The starting design is a nanobody of 117 residues, and its target is a DUF3786 domain-containing protein from Desulfobacterales. Every structure and binding change described here comes from computation, not from experiment.

The target sequence is MPIQEQVLILHYMMGGTSPVPASPGNWIAYREIPGASFYFGPFVKRAVNPLKKVFGRNVSGLVRAAEMLAGKAIEAGDAGFEFHLLPHAPMRLILWEGDEEFEPEANILFSESIADFFSPEDVAWYAGMLVYRLIALSV

The starting nanobody sequence is QVQLQESGGGLVQAGGSLRLSCKASGITFSDLQMTWYRQAPGKERELVALIDFGGSTETVDSVKGRFTISRDNVQNTVYLEMNNLKPEDTAVYYCNAIDEETVDFYWGQGTQVTVSS

Here is the predicted structure of the unmutated complex.
Amino acid sequence: MPIQEQVLILHYMMGGTSPVPASPGNWIAYREIPGASFYFGPFVKRAVNPLKKVFGRNVSGLVRAAEMLAGKAIEAGDAGFEFHLLPHAPMRLILWEGDEEFEPEANILFSESIADFFSPEDVAWYAGMLVYRLIALSV
Amino acid sequence: QVQLQESGGGLVQAGGSLRLSCKASGITFSDLQMTWYRQAPGKERELVALIDFGGSTETVDSVKGRFTISRDNVQNTVYLEMNNLKPEDTAVYYCNAIDEETVDFYWGQGTQVTVSS
Repeated sequence: MPIQEQVLILHYMMGGTSPVPASPGNWIAYREIPGASFYFGPFVKRAVNPLKKVFGRNVSGLVRAAEMLAGKAIEAGDAGFEFHLLPHAPMRLILWEGDEEFEPEANILFSESIADFFSPEDVAWYAGMLVYRLIALSV
Repeated sequence: QVQLQESGGGLVQAGGSLRLSCKASGITFSDLQMTWYRQAPGKERELVALIDFGGSTETVDSVKGRFTISRDNVQNTVYLEMNNLKPEDTAVYYCNAIDEETVDFYWGQGTQVTVSS
């Protein structure tokens, strides 16, 4: 098992002091995670940029891939989905499709309790895992 | 230039085993998510298994327990171990790579797997 995956799983299990399942809470941006400023660049590179590059002009591809990964549609952007890959650390993925005049935009949101389980580095890795699973399903 | 070369395909009887290999060259292998896809005649291409840059794997339900993906970062190679093969596994198997740095896609030419009754 790769070291980073082992660390992610361990941190998730250690964060289990919160009730299961965690109550619905506010959704926060990456920058709102305590200590996130240093890891924002890696987060954008690992998750946001690939999401925009692959799906930014292919919203239907994102929809199909998200449904295959049991994503729950939400009313946000041109396509929005909520994922519960780790039940205590759900993510929301929102895409605004680009065109010849406007670049695509994307946002990834996290439950406000995610810092109970993950450092900013863990969150960047976790978000990247989601995005690259979606990419593989869309090919 | 990046190249992916599959090998290990062939004809095998149902219940048999094969090991597919895909060797990458011209790129930093540790930056790649490696994926096996397959396409049977008249059917759409489908995901079989993937292994990401961190080594985490996923396998589709239809082959779970029978197929295992792994990678060797020293040999720049990804493998697909296929056990208990069934006629419905007959397809051309394609190796795919996604580069984490550029988000570019690369494809092998495919290797034929034929499972006879």

Residues are numbered sequentially along each chain, not by an antibody scheme. The nanobody lies against a mostly helical surface that includes the end of the target chain. Its Gln33, in CDR1, hydrogen bonds to the backbone of target Tyr132, while Leu50, Asp52 and Glu58 of CDR2 gather around target Arg133. CDR3 reaches across to target Lys45, Arg46 and Lys53, and the framework residues Tyr37, Leu47 and Trp107 cover target Ala136, Leu137 and Val139. Each candidate makes one substitution in the incumbent, the best design so far, and is compared with it.

The first candidate changes glutamate 100 to leucine, in CDR3, and the predicted binding call is a loss. Glu100 forms a salt bridge with target Arg46, whereas leucine rests against target Tyr132. Binder Leu47 also leaves target Leu137. The new nonpolar contact apparently does not repay the lost charge pair.

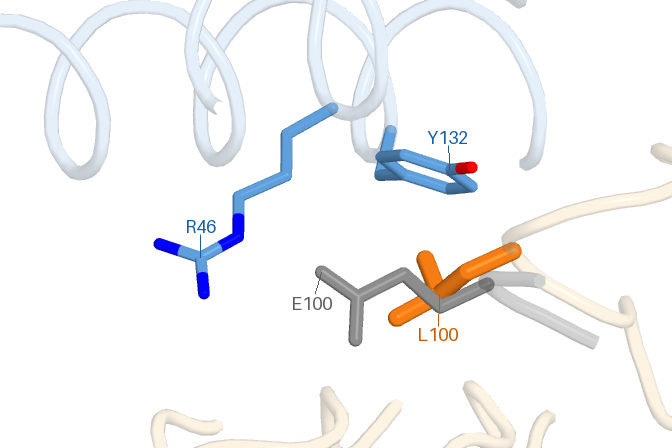
Glutamate 100 to leucine beside target Arg46 and Tyr132, with the old side chain gray, the new one orange and target residues blue. Dashes in these pictures mark polar contacts in a single prediction; a bond that most other predictions lack is treated as absent in the text.

For glutamine 33 to isoleucine, the computed verdict is unfavorable. Both side chains lie against target Tyr132, but only glutamine can hydrogen bond to its backbone. Binder Phe53 and Phe105 also lose touch with target Tyr132 and Val54, respectively. The amide probably helps hold the nanobody in register.

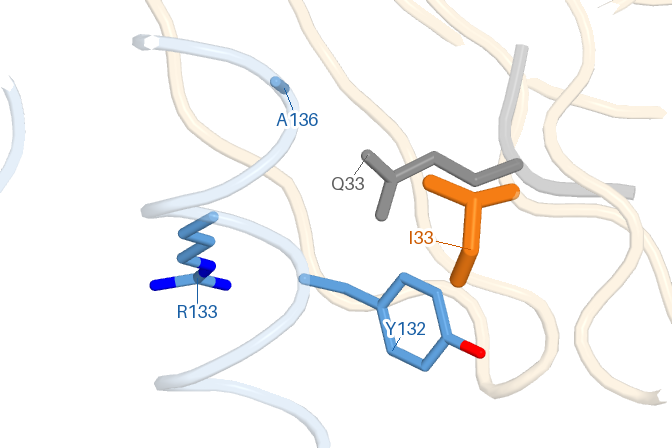
Glutamine 33 to isoleucine, with target Tyr132, Arg133 and Ala136.

The variant with phenylalanine 105 to lysine is predicted to bind far worse. Phe105, in CDR3, sits among target Val54, Ile135 and Val139, and with lysine there the complex cannot be modelled reliably. A likely reason is the cost of bringing a charge into this hydrophobic patch.

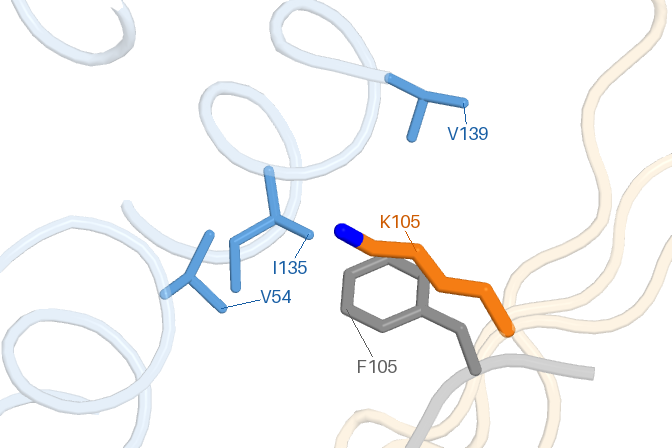
Phenylalanine 105 to lysine, with target Val54, Ile135 and Val139.

Changing phenylalanine 105 to isoleucine enhances predicted affinity. The smaller side chain only grazes target Ile135 and Val139, while the binder's framework Arg45 gains a hydrogen bond to the Val139 backbone. Binder Gln33, Leu47 and Ser56 each give up a contact. Removing the ring may let the framework settle closer to the end of the target chain. This candidate becomes the incumbent.

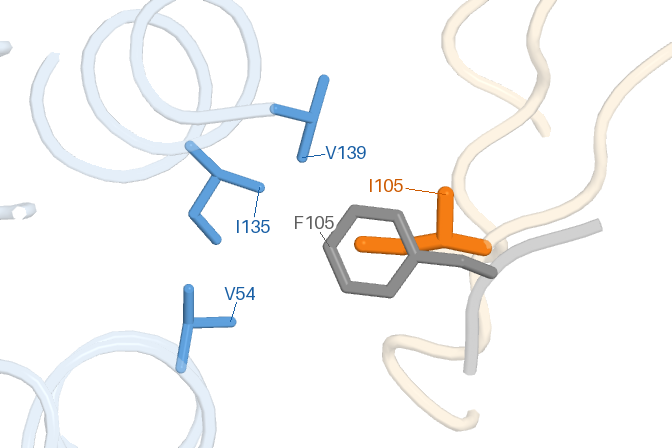
Phenylalanine 105 to isoleucine, with target Val54, Ile135 and Val139.

On this new background, the call for glutamate 100 to leucine is a predicted loss. The residue keeps a backbone hydrogen bond to target Tyr132 and adds side-chain contact with it, but gives up the salt bridge to target Arg46. Binder Gln33, Leu47 and Ser56 gain contacts, yet the charge pair seems to be worth more.

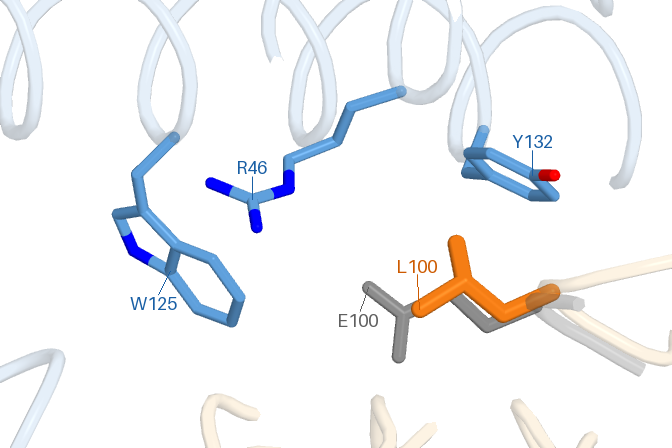
Glutamate 100 to leucine, with target Arg46, Trp125 and Tyr132.

Looking at glycine 54 to leucine, in CDR2, the modelled verdict is unfavorable. Glycine has no consistent partner, and leucine reaches target Trp125. Although other contacts form, binder Phe53 shifts from target Tyr132 to Arg46, and binder Asp104 loses its salt bridge with target Lys53. The added bulk may disturb the fit more than it contributes.

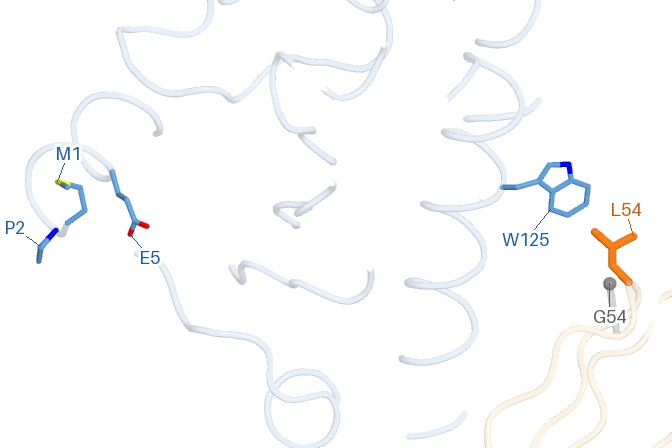
Glycine 54 to leucine, with target Met1, Pro2, Glu5 and Trp125.

The variant with aspartate 52 to glutamine is expected to bind far worse. Asp52 forms a salt bridge with target Arg133. The longer, neutral glutamine instead lies against target Met129 and hydrogen bonds to its backbone, and binder Arg45 loses its bond to target Val139. This suggests that Arg133 needs a negative partner here.

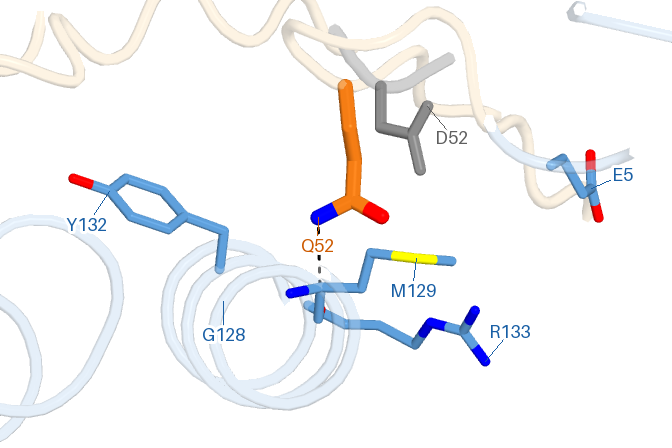
Aspartate 52 to glutamine, with target Glu5, Gly128, Met129, Tyr132 and Arg133.

Changing leucine 50 to threonine sharply reduces predicted affinity. Leu50 lies against target Arg133, and with threonine no dependable binding arrangement emerges. Arginine has a hydrocarbon stem beneath its charged tip, and a short, polar side chain probably cannot cover it as leucine does.

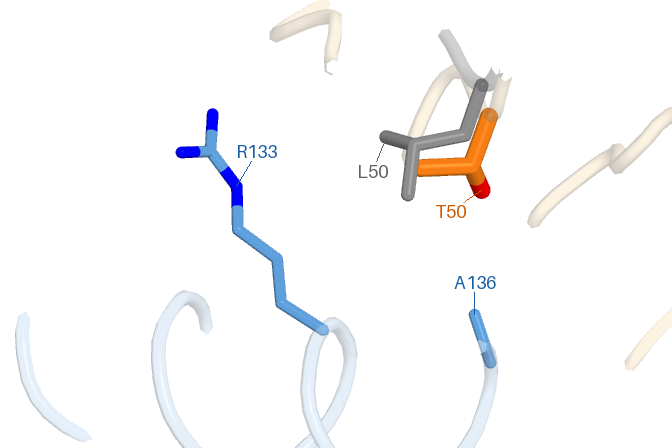
Leucine 50 to threonine, with target Arg133 and Ala136.

The computed call for asparagine 96 to aspartate, at the base of CDR3, is a large loss. Both residues only brush target Val139, but the hydrogen bond from binder Arg45 to that residue disappears. Since the two side chains have nearly the same shape, the likely problem is a negative charge in sheltered surroundings.

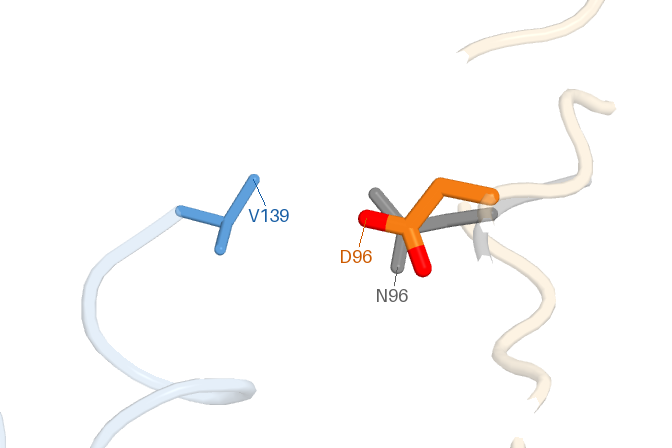
Asparagine 96 to aspartate, with target Val139.

For isoleucine 105 to valine, the predicted verdict is unfavorable. Valine makes firmer contact with target Val139 but no longer reaches Ile135. Binder Leu47 regains target Leu137, while binder Asp104 loses its salt bridge to target Lys53. The position seems to prefer an intermediate size, with phenylalanine too large and valine too small.

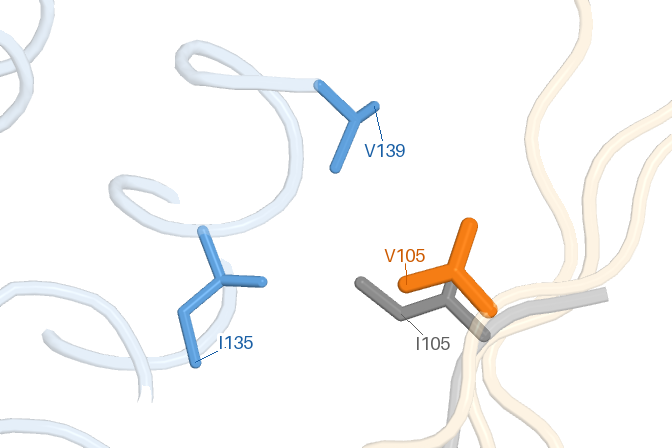
Isoleucine 105 to valine, with target Ile135 and Val139.

The variant with asparagine 96 to threonine binds worse in the model. The light contact with target Val139 goes, as do binder Arg45's hydrogen bond to it and binder Leu47's contact with target Ala136. Both replacements for Asn96 cost the Arg45 bond, so asparagine may support this corner indirectly.

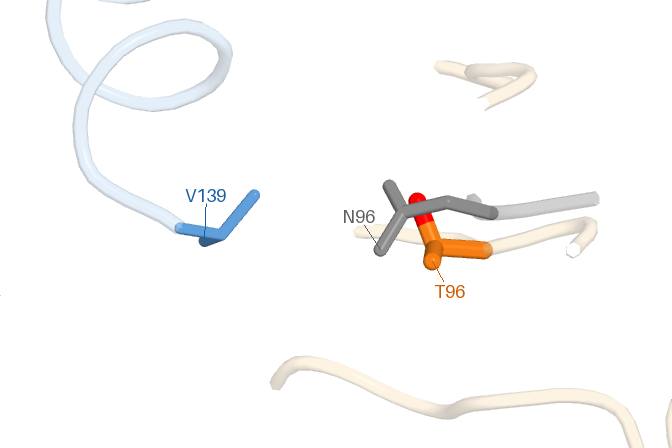
Asparagine 96 to threonine, with target Val139.

Changing aspartate 99 to valine, in CDR3, enhances predicted affinity. Neither side chain does more than skim target Tyr132, so direct contact does not explain the gain. Nearby, binder Gln33 closes against Tyr132, Ile98 meets target Ala136, and Glu101 gains a backbone hydrogen bond to Tyr132, although Asp104 loses its salt bridge to target Lys53. Valine may favor a loop shape that fits the helix better. This candidate becomes the incumbent, carrying Val99 and Ile105.

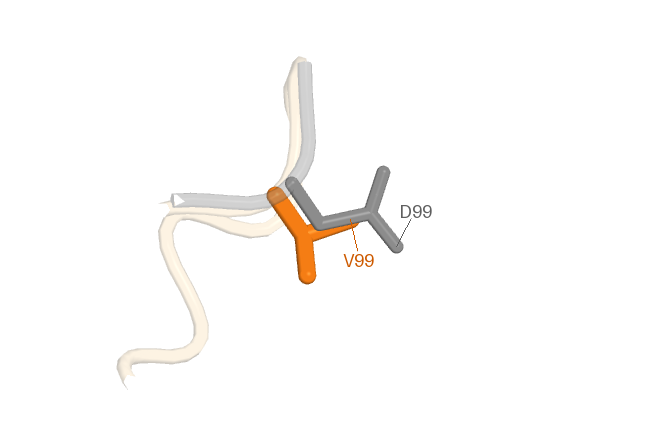
Aspartate 99 to valine, with no target residue near enough to be drawn.

The predicted call for threonine 35 to tyrosine, in CDR1, is a large loss. Tyrosine turns a faint contact with target Ala136 into a full one. However, binder Gln33 loses its hydrogen bond to target Tyr132, Phe53 leaves that same residue, and Ile98 leaves target Ile135. The ring probably wedges the surfaces apart.

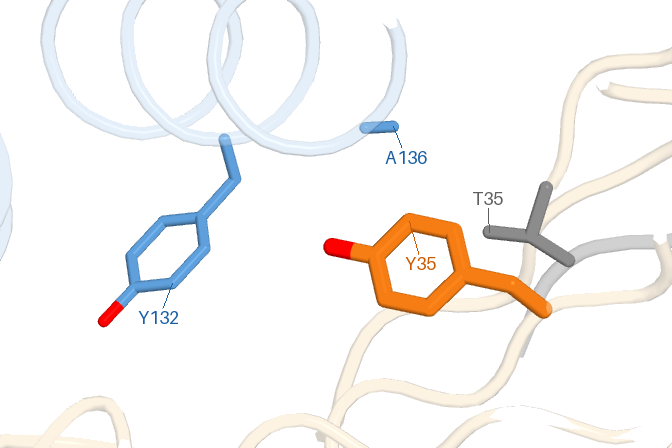
Threonine 35 to tyrosine, with target Tyr132 and Ala136.

Looking at leucine 50 to aspartate, the computed verdict is strongly unfavorable. An acid might seem a natural partner for target Arg133, but with leucine's contact removed the model finds no convincing complex. Together with the threonine result, this points to a need for nonpolar bulk at position 50.

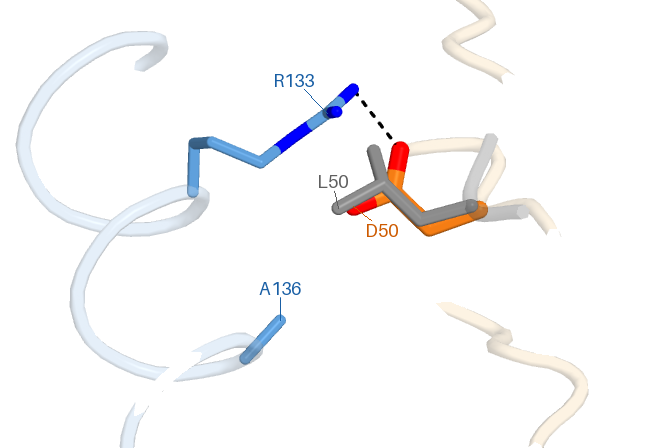
Leucine 50 to aspartate, with target Arg133 and Ala136.

The variant with glycine 54 to valine shows essentially no gain or loss in predicted binding. In this incumbent, glycine lightly touches target Pro2, Glu5 and Trp125. Valine rests against target Gln4 and Trp125 without changing contacts elsewhere. It may be compact enough to avoid the disturbance seen with leucine, but the incumbent keeps its glycine.

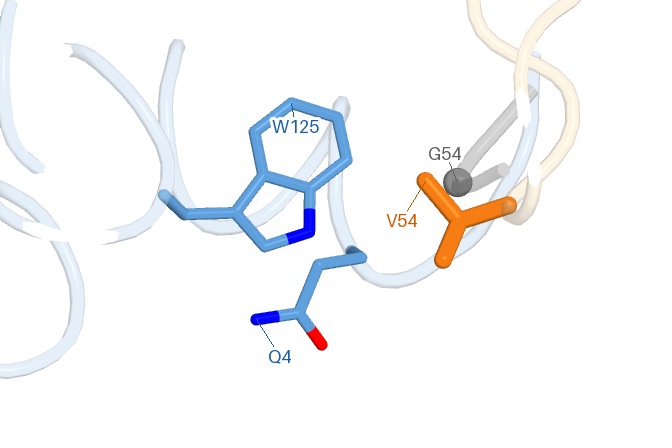
Glycine 54 to valine, with target Gln4 and Trp125.

With Val99 and Ile105 in place, changing glutamate 100 to leucine enhances predicted affinity. Here Glu100 only grazes target Arg46 and Tyr132, so there is no salt bridge to sacrifice. Leucine settles against Tyr132 and binder Phe53 gains target Trp125, while binder Glu101 loses its salt bridge to target Lys45 and Val103 leaves target Val54. The substitution that lost twice now wins, plausibly because the Val99 loop had already taken the glutamate away from its partner. This candidate becomes the incumbent.

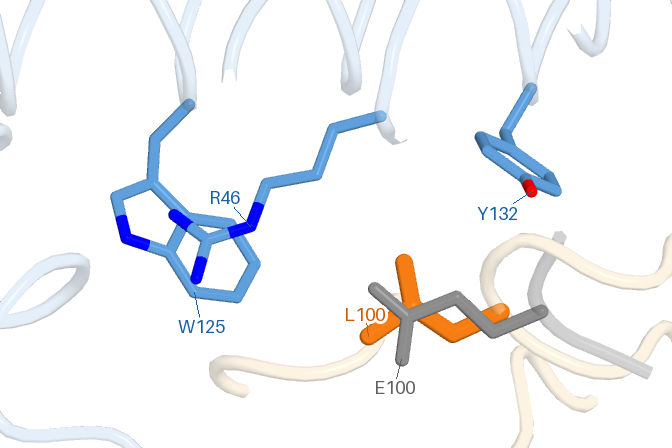
Glutamate 100 to leucine, with target Arg46, Trp125 and Tyr132.

The best design overall thus combines aspartate 99 to valine, glutamate 100 to leucine and phenylalanine 105 to isoleucine, all in CDR3. It is predicted to bind far better than the starting design, and its interface is modelled with confidence.

Its sequence is QVQLQESGGGLVQAGGSLRLSCKASGITFSDLQMTWYRQAPGKERELVALIDFGGSTETVDSVKGRFTISRDNVQNTVYLEMNNLKPEDTAVYYCNAIVLETVDIYWGQGTQVTVSS

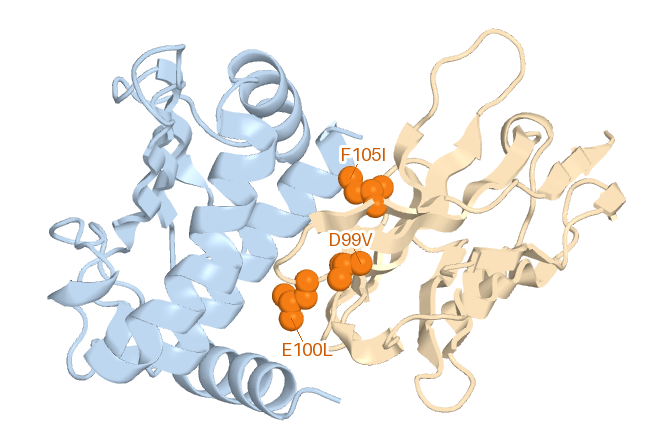
The final complex, with the target pale blue, the nanobody pale orange and the side chains that differ from the start as orange spheres.

The predictions favor a binder that closely follows the target from Tyr132 to Val139. Target Tyr132 is best served by a hydrogen bond from binder Gln33 and nonpolar contact from Phe53, Ile98 and Leu100. Target Arg133 calls for both an acid at binder position 52 and a hydrophobic side chain at 50. At the end of the target chain, binder Tyr37 and Arg45 bond to the backbone, Leu47 and Trp107 supply nonpolar cover, and the neutral amide of Asn96 is preferred. In CDR3, the models favor isoleucine at 105 and valine at 99, with leucine at 100 only once the glutamate there has lost its salt bridge. They disfavor charge at 96 or 105, short polar residues at 50, and bulky side chains at 35 or 54, where a new contact comes at the expense of existing ones.